# Minibinder designs against ribosomal protein bL9

The target is the bacterial large ribosomal subunit protein bL9.

Target sequence: MKVILKQDVEKLGRRGDVVNVAPGFGRNYLIPRKMALAVTATNMKTIEIERQAQKKKLEAERKTFQTLVEKLNEVSLTFTRRAGEKDVIFGSVSSGDIREALAGLGHDIDKKKILLDEPIKRLGNFTVPVKISMDDRAEVKVVVAREETAGETAGAAGGPAEDPATGKD

Starting binder sequence: SDEPIRAIFREFLREARAVVASDDVEALEPVLMRTFSNELLAELKAQDGGRYDADSDRRFDRWFARAQRAFAALQ

The predicted pose of the binder on its target:
């Protein structure tokens, strides 16, 4: 039987594809779970309208993902941490910290999509992959810099608030 | 004869246990069910000389329902 997929189905097709399947598989599994619709003469017009809408939606989503990847590849996040010997920092920079920093720049990214195996525990420059879609990743630059004394890092007395210590009286 | 179909069903059960033990049941379940459906369909056609009539559909539905229940019971 011919069906149109309502979602991506691994090894069968992508959302919006028209595929042939065993009649019983369509009837007993795909259609009852709303994973597909039967392609029939009765619903042909509805299927064509939905297929065109789905195609446009997928193209817009792909464009949006590619635009986001380009924007995130240009992002550089700077974290300041106290550091000891051998550039080992006190504490760490986690995927949670990266998520919050990205949110501050207007990018709402799920923590699970920030592909950081272990928290960053050293000073330096790092590249952190961010999964945008199945096919698209961004590479966010992360700079972990040594926290200086308040007089050195503040620049000017009464400067704007930064995360730590600015303007503390 | 149901004996070749029972062999297909035993293989389905073995694969189903591997799917349930995985971390990705949602992604693997449709693959498992499609694989079983393709093998079941091919066997039912082979038993009837390449034909596939309403009786074949009823046998398919009965065996597929057994597979769905068995998969649910493994979880």
């Amino acid at each position: 039987m011919k069906v149109i997929l309502k979602q991506d189905v691994e090894k069968l097709g992508r959302r919006g594809d028209v595929v042939n399947v065993a009649p019983g598989f369509g009837r007993n599994y795909l259609i009852p779970r709303k994973m597909a619709l039967a392609v029939t003469a009765t619903n042909m017009k509805t299927i064509e309208i939905e297929r065109q809408a789905q195609k446009k939606k997928l193209e817009a989503e792909r464009k949006t993902f590619q635009t986001l990847v380009e924007k995130l590849n240009e992002v550089s996040l700077t974290f300041t941490r106290r550091a000891g010997e051998k550039d080992v920092i006190f504490g760490s920079v986690s995927s949670g910290d990266i998520r919050e920093a990205l949110a501050g720049l207007g990018h709402d990214i799920d923590k699970k999509k920030i592909l950081l195996d272990e928290p960053i525990k050293r000073l330096g420059n790092f590249t952190v992959p961010v999964k945008i879609s199945m096919d698209d990743r961004a590479e966010v630059k992360v700079v972990v810099a040594r926290e200086e004394t308040a007089g050195e890092t503040a620049g000017a007395a009464g400067g704007p608030a930064e995360d730590p210590a600015t303007g503390k009286d | 004869s149901d004996e070749p179909i029972r062999a297909i069903f035993r293989e389905f059960l073995r694969e189903a246990r591997a799917v349930v033990a995985s971390d990705d049941v949602e992604a693997l379940e449709p693959v498992l069910m499609r694989t079983f459906s393709n093998e079941l369909l091919a066997e039912l056609k082979a038993q009837d000389g390449g034909r596939y009539d309403a009786d074949s559909d009823r046998r398919f539905d009965r065996w597929f329902a057994r597979a769905q229940r068995a998969f649910a019971a493994l979880q």

All structures and outcomes here are computed predictions; none has been measured.

## Design 1: E29N

Introducing E29N into the binder leaves its predicted affinity about the same. In binder helix 2, E29 lies against target Y29, hydrogen-bonds to it and forms a salt bridge with target R33. Asparagine keeps the packing and hydrogen bond but loses the salt bridge, and binder P30 loses contact with target M35. The charge therefore seems dispensable. The starting sequence remains the working design.

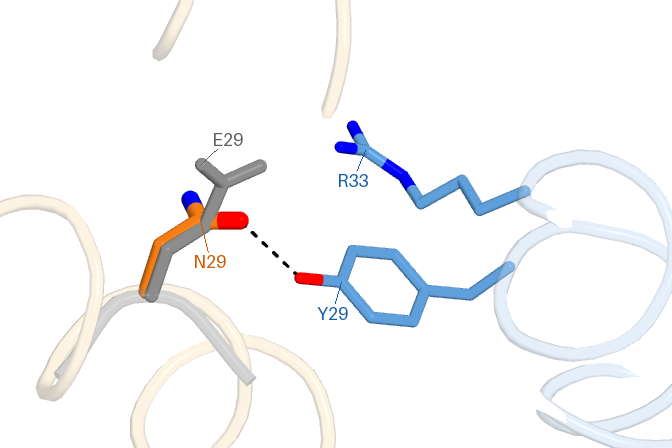
E29N beside target Y29 and R33, with the old side chain in gray, the new one in orange and target residues in blue. Dashes in these pictures mark polar contacts in a single prediction; only those that persist from model to model count as bonds in the text.

## Design 2: D57E

When D57E is modeled, the stability of the complex is essentially unaffected. D57, in binder helix 3, forms a salt bridge with target R27. The longer glutamate preserves that pairing and also rests against the arginine, but the added contact brings no evident benefit. D57 stays.

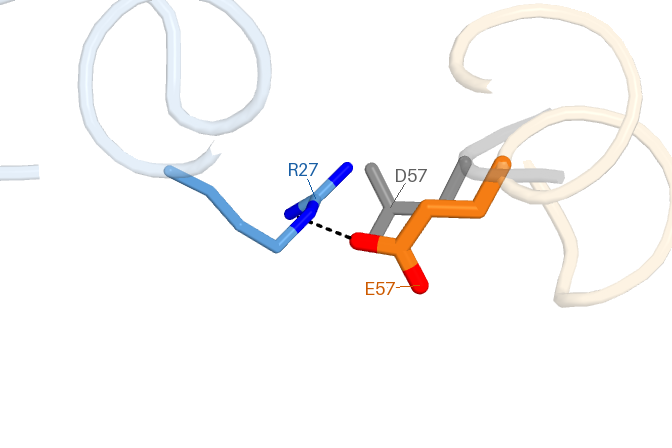
D57E shown with target R27.

## Design 3: M33V

The binder bearing M33V is predicted to hold the target less well than the working design. M33 reaches from helix 2 to target Y29, whereas the valine variant cannot be placed reliably. A short, branched side chain may fall short of the ring, and valine also suits helices less well. M33 stays.

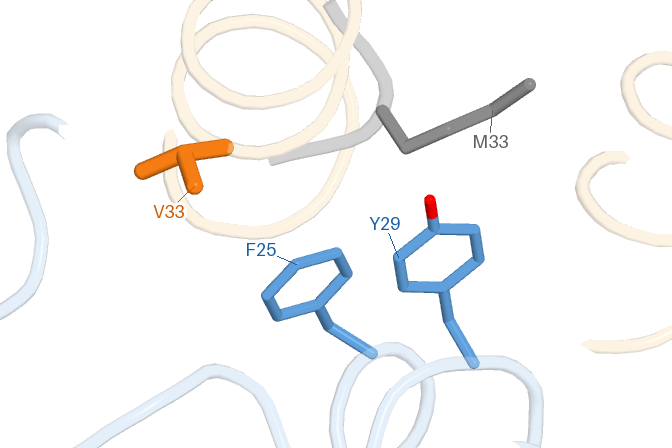
M33V laid onto the earlier design's pose, with target F25 and Y29.

## Design 4: F60L

F60L weakens predicted binding. F60, in helix 3, lies over target G24, where the absence of a side chain lets a flat ring approach the backbone. Leucine may cover this surface less well, though its position is too uncertain to confirm that. The change is dropped.

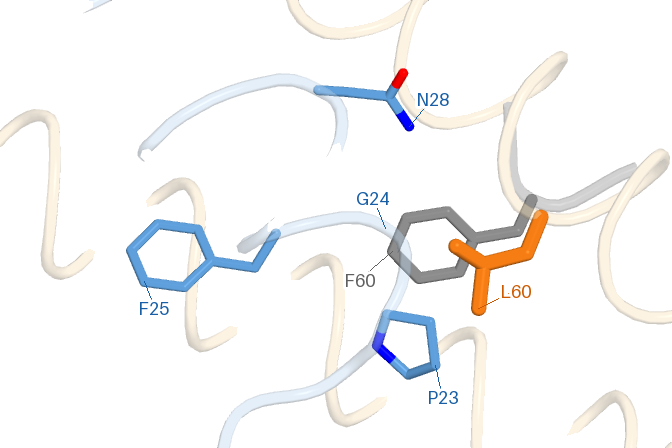
F60L with target P23, G24, F25 and N28.

## Design 5: S37W

Introducing S37W sharply decreases the binder's predicted affinity. The small serine in helix 2 sits against target F25, and no dependable binding arrangement emerges with tryptophan. A plausible reading is that the surfaces meet too closely here to admit so bulky a ring. S37 stays.

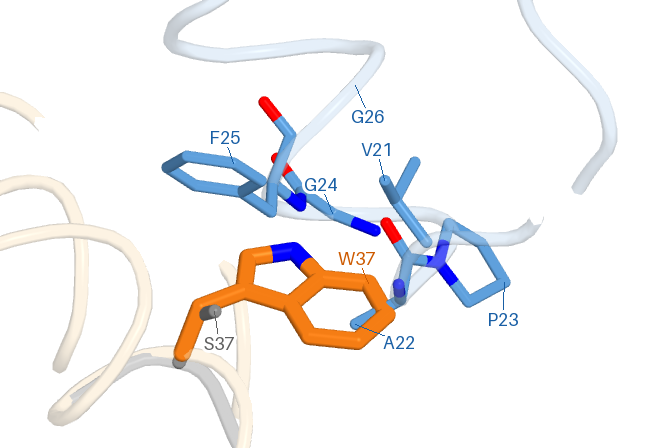
S37W superimposed on the earlier design's pose, with target V21 through G26.

## Design 6: L41F

When L41F is modeled, the complex is stabilized. Leucine at this helix 2 position touches target A22; phenylalanine keeps that contact and extends to target P23. Aromatic rings often fit well against proline, and the broader nonpolar contact probably explains the gain. L41F enters the working design.

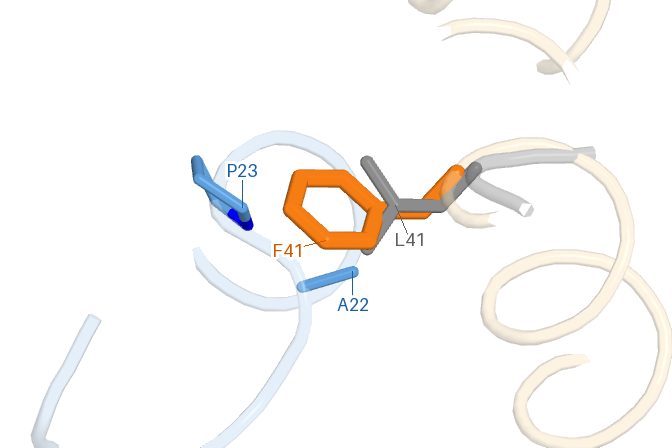
L41F beside target A22 and P23.

## Design 7: E29M

The binder bearing E29M is expected to stick to the target far less well than the working design. Methionine offers no good substitute for glutamate's hydrogen bond to target Y29 or its salt bridge with target R33, and its own contacts are unresolved. Since neutral asparagine is tolerated, the hydrogen bond looks like the more serious loss. E29 stays.

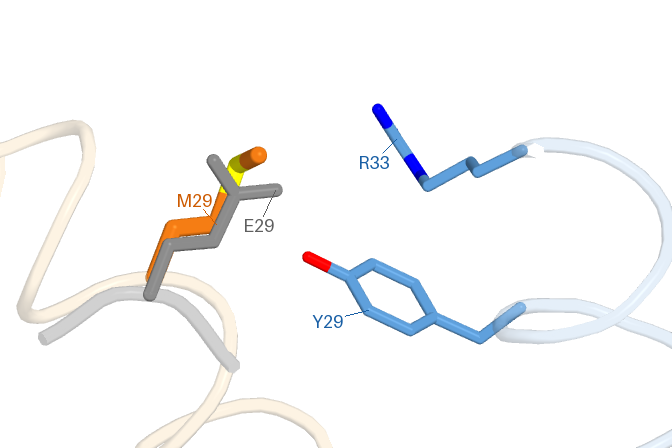
E29M with target Y29 and R33.

## Design 8: E29F

E29F weakens computed binding. Phenylalanine still touches target Y29, but the hydrogen bond and the salt bridge to target R33 disappear. Binder P30 also parts from target M35, binder F64 from target F25, and binder Q68 from the backbone of target N28. New packing between binder D57 and target R27 apparently cannot compensate. The change is dropped.

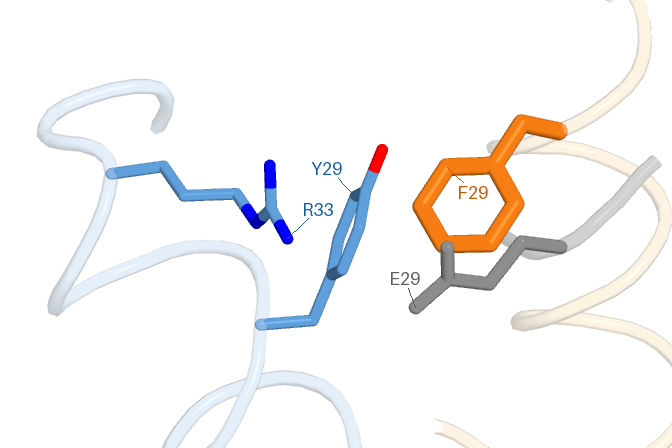
E29F with target Y29 and R33.

## Design 9: A27R

Introducing A27R into the binder increases its predicted affinity. Alanine in helix 2 only grazes target E10, a loop residue. The long, positive arginine lies along that glutamate and forms a salt bridge with it, which likely outweighs the loss of binder Q68's hydrogen bond to the target N28 backbone. A27R joins L41F in the working design.

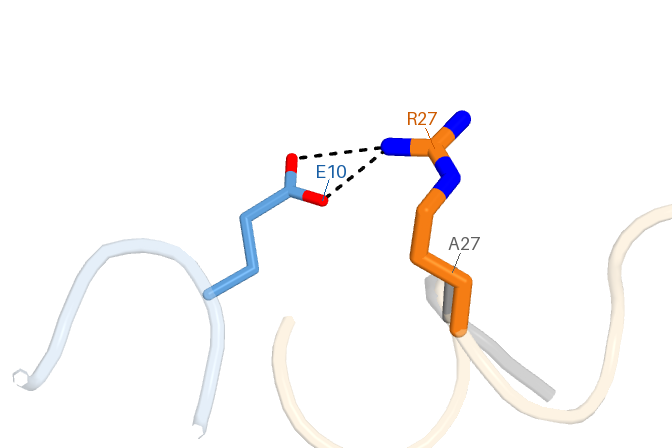
Binder change A27R beside target E10.

## Design 10: R34P

When R34P is modeled, the complex is destabilized. R34, in helix 2, hydrogen-bonds to the backbone of target K11 and rests against target L12 and F25. Proline retains only the F25 contact and may distort the helix. The salt bridge from binder R27 to target E10 also goes, as does binder P30's contact with target M35.

Binder Y52 and F60 gain contacts with target P23 and F25, respectively, and binder Q68 recovers its bond to the target N28 backbone, but these seem insufficient. The change is dropped.

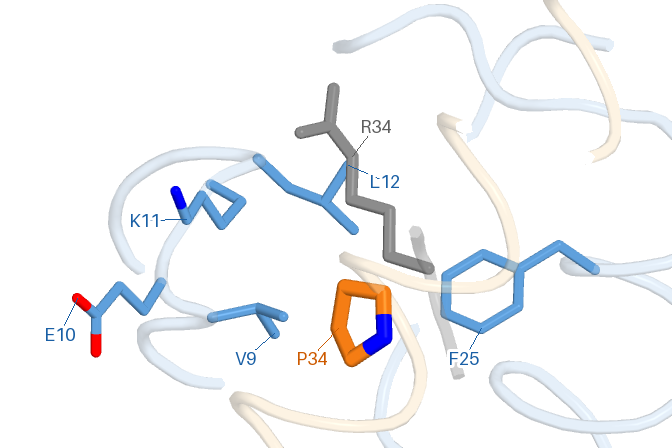
R34P with target V9, E10, K11, L12 and F25.

## Design 11: P30W

The binder bearing P30W is predicted to bind far more weakly than the working design. P30, in helix 2, nestles against target M35. The tryptophan variant has no trustworthy placement, so crowding of a snug site is only a likely explanation. P30 stays.

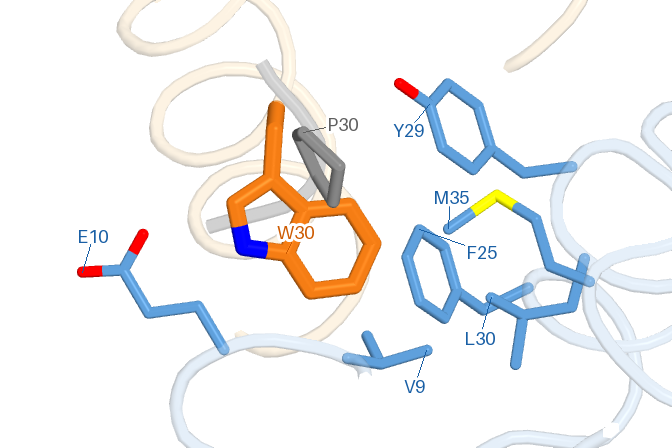
P30W with target V9, E10, F25, Y29, L30 and M35.

## Design 12: D61S

D61S greatly weakens predicted binding. From helix 3, D61 forms a salt bridge with target R27 and a hydrogen bond with target N28. Serine lacks the charge and may be too short to reach these partners, although the variant's contacts cannot be assigned with confidence. D61 stays.

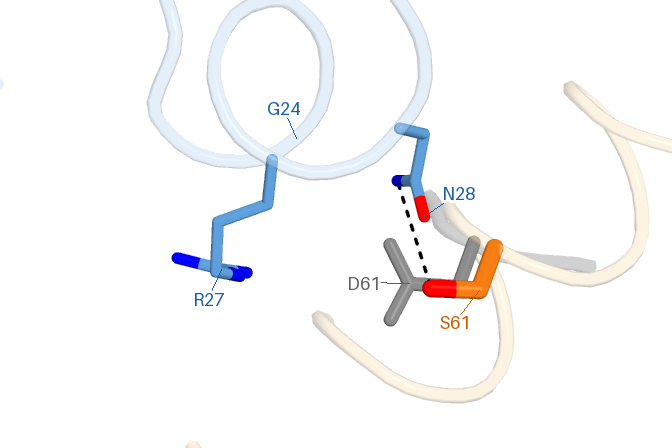
D61S with target G24, R27 and N28.

## Design 13: F64V

Introducing F64V causes a large drop in predicted affinity. The F64 ring, in helix 3, spans target F25, N28 and Y29. Valine yields no reliable bound arrangement and is presumably too small to cover this largely aromatic patch. The working design keeps F64.

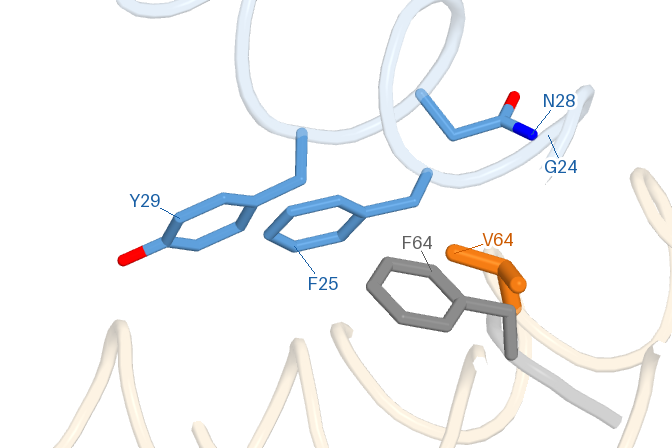
F64V with target G24, F25, N28 and Y29.

## Design 14: F64I

When F64I is modeled, the complex is strongly destabilized. Isoleucine still meets target F25 and N28 but misses target Y29, and binder R34 loses its bond to the target K11 backbone. Binder Q68 gains hydrogen bonds to target R33 and the target N28 backbone without rescuing the design. Together with F64V, this suggests that the site needs the reach or flatness of a ring. F64 stays.

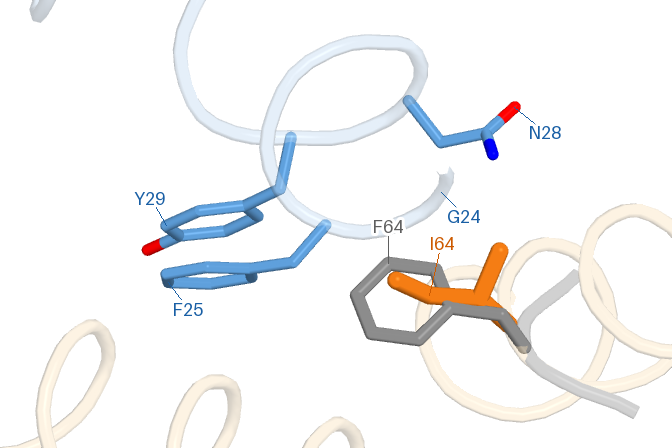
F64I with target G24, F25, N28 and Y29.

## Design 15: E29Y

The binder bearing E29Y is expected to hold the target far less well than the working design. The new tyrosine touches target Y29 but, despite its hydroxyl, makes no hydrogen bond to it, and the salt bridge to target R33 is gone. Binder P30 and F64 lose contact with target M35 and F25, respectively. These losses resemble those of E29F and do not explain the larger penalty. E29 stays.

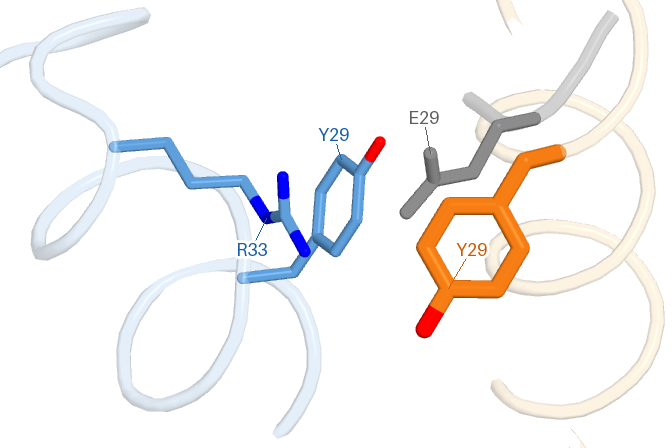
Binder change E29Y with target Y29 and R33.

## Design 16: S56T

S56T leaves predicted binding roughly unchanged. Neither serine nor threonine at this helix 3 position makes lasting contact with the target. Binder Q68 regains its hydrogen bond to the target N28 backbone, to no apparent advantage. The change is not carried forward.

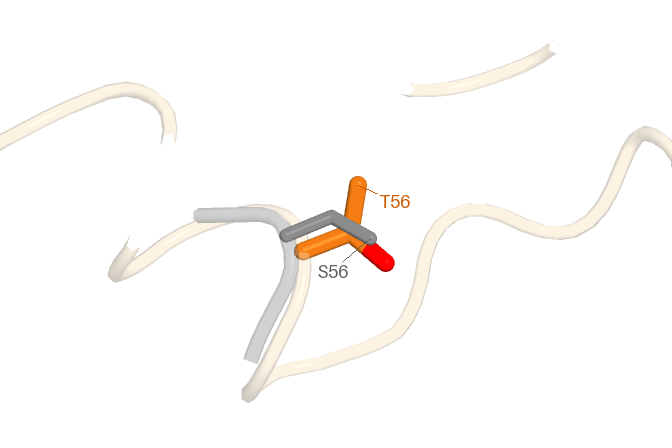
S56T, with no target residue near enough to be drawn.

## Design 17: R34Y

Introducing R34Y into the binder increases its predicted affinity. Tyrosine gives up arginine's hydrogen bond to the target K11 backbone while staying against target L12 and F25. Binder V31 picks up contact with target K11, and binder F60 with target F25. The ring probably suits this nonpolar patch better than a flexible, charged chain, and unlike proline it reaches target L12 without straining the helix. R34Y is kept.

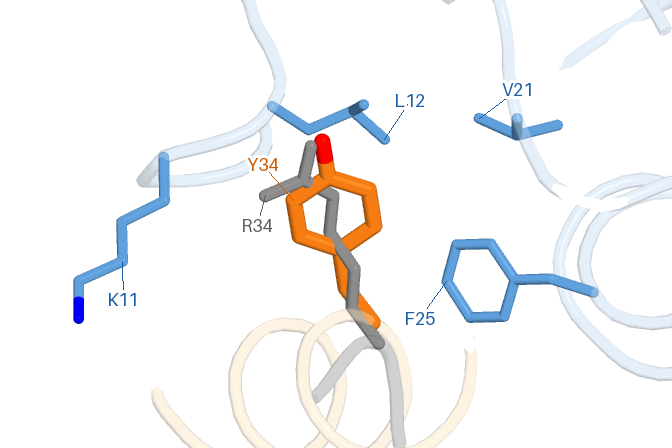
R34Y with target K11, L12, V21 and F25.

## The final design

The best design overall is design 17, which combines A27R, R34Y and L41F. It is predicted to bind far better than the starting sequence, and its interface is modeled with confidence.

Final binder sequence: SDEPIRAIFREFLREARAVVASDDVERLEPVLMYTFSNELFAELKAQDGGRYDADSDRRFDRWFARAQRAFAALQ

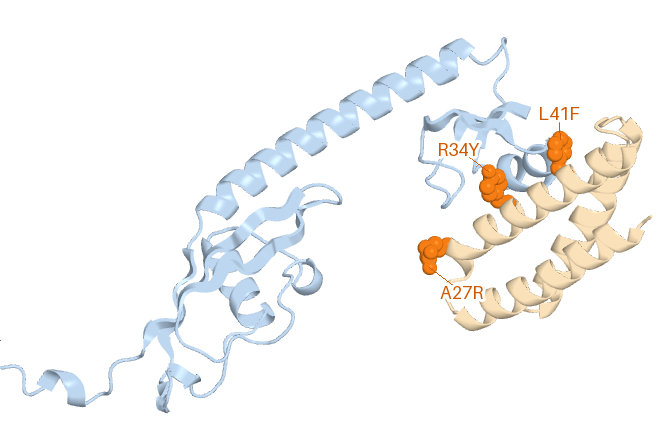
The final complex, with the target in pale blue, the binder in pale orange and the side chains changed by A27R, R34Y and L41F as orange spheres.

## What this target wants from a binder

The predictions favor aromatic side chains on binder helices 2 and 3 that cover the surface around target F25. Binder F64 spans target F25, N28 and Y29, while binder F60 covers target A22, G24 and F25. Binder Y34 extends the patch to target L12, and binder F41 to target P23. Aliphatic replacements fare worse at binder positions 60 and 64, as does shortening binder M33, which reaches target Y29.

Around this core, they favor matched polar groups: binder D61 facing target R27 and N28, either acidic residue at binder position 57 facing that same arginine, and binder R27 facing target E10. Binder position 29 appears to need a hydrogen bond to target Y29, which glutamate or asparagine supplies; methionine, phenylalanine and tyrosine all lower predicted binding. Hydrogen bonds to the target backbone from binder positions 34 and 68 seem expendable, as the final design does without them.

Added bulk is favored only where there appears to be room. The predictions support keeping binder P30 and S37 compact, avoiding tryptophan at either, and keeping proline out of binder position 34.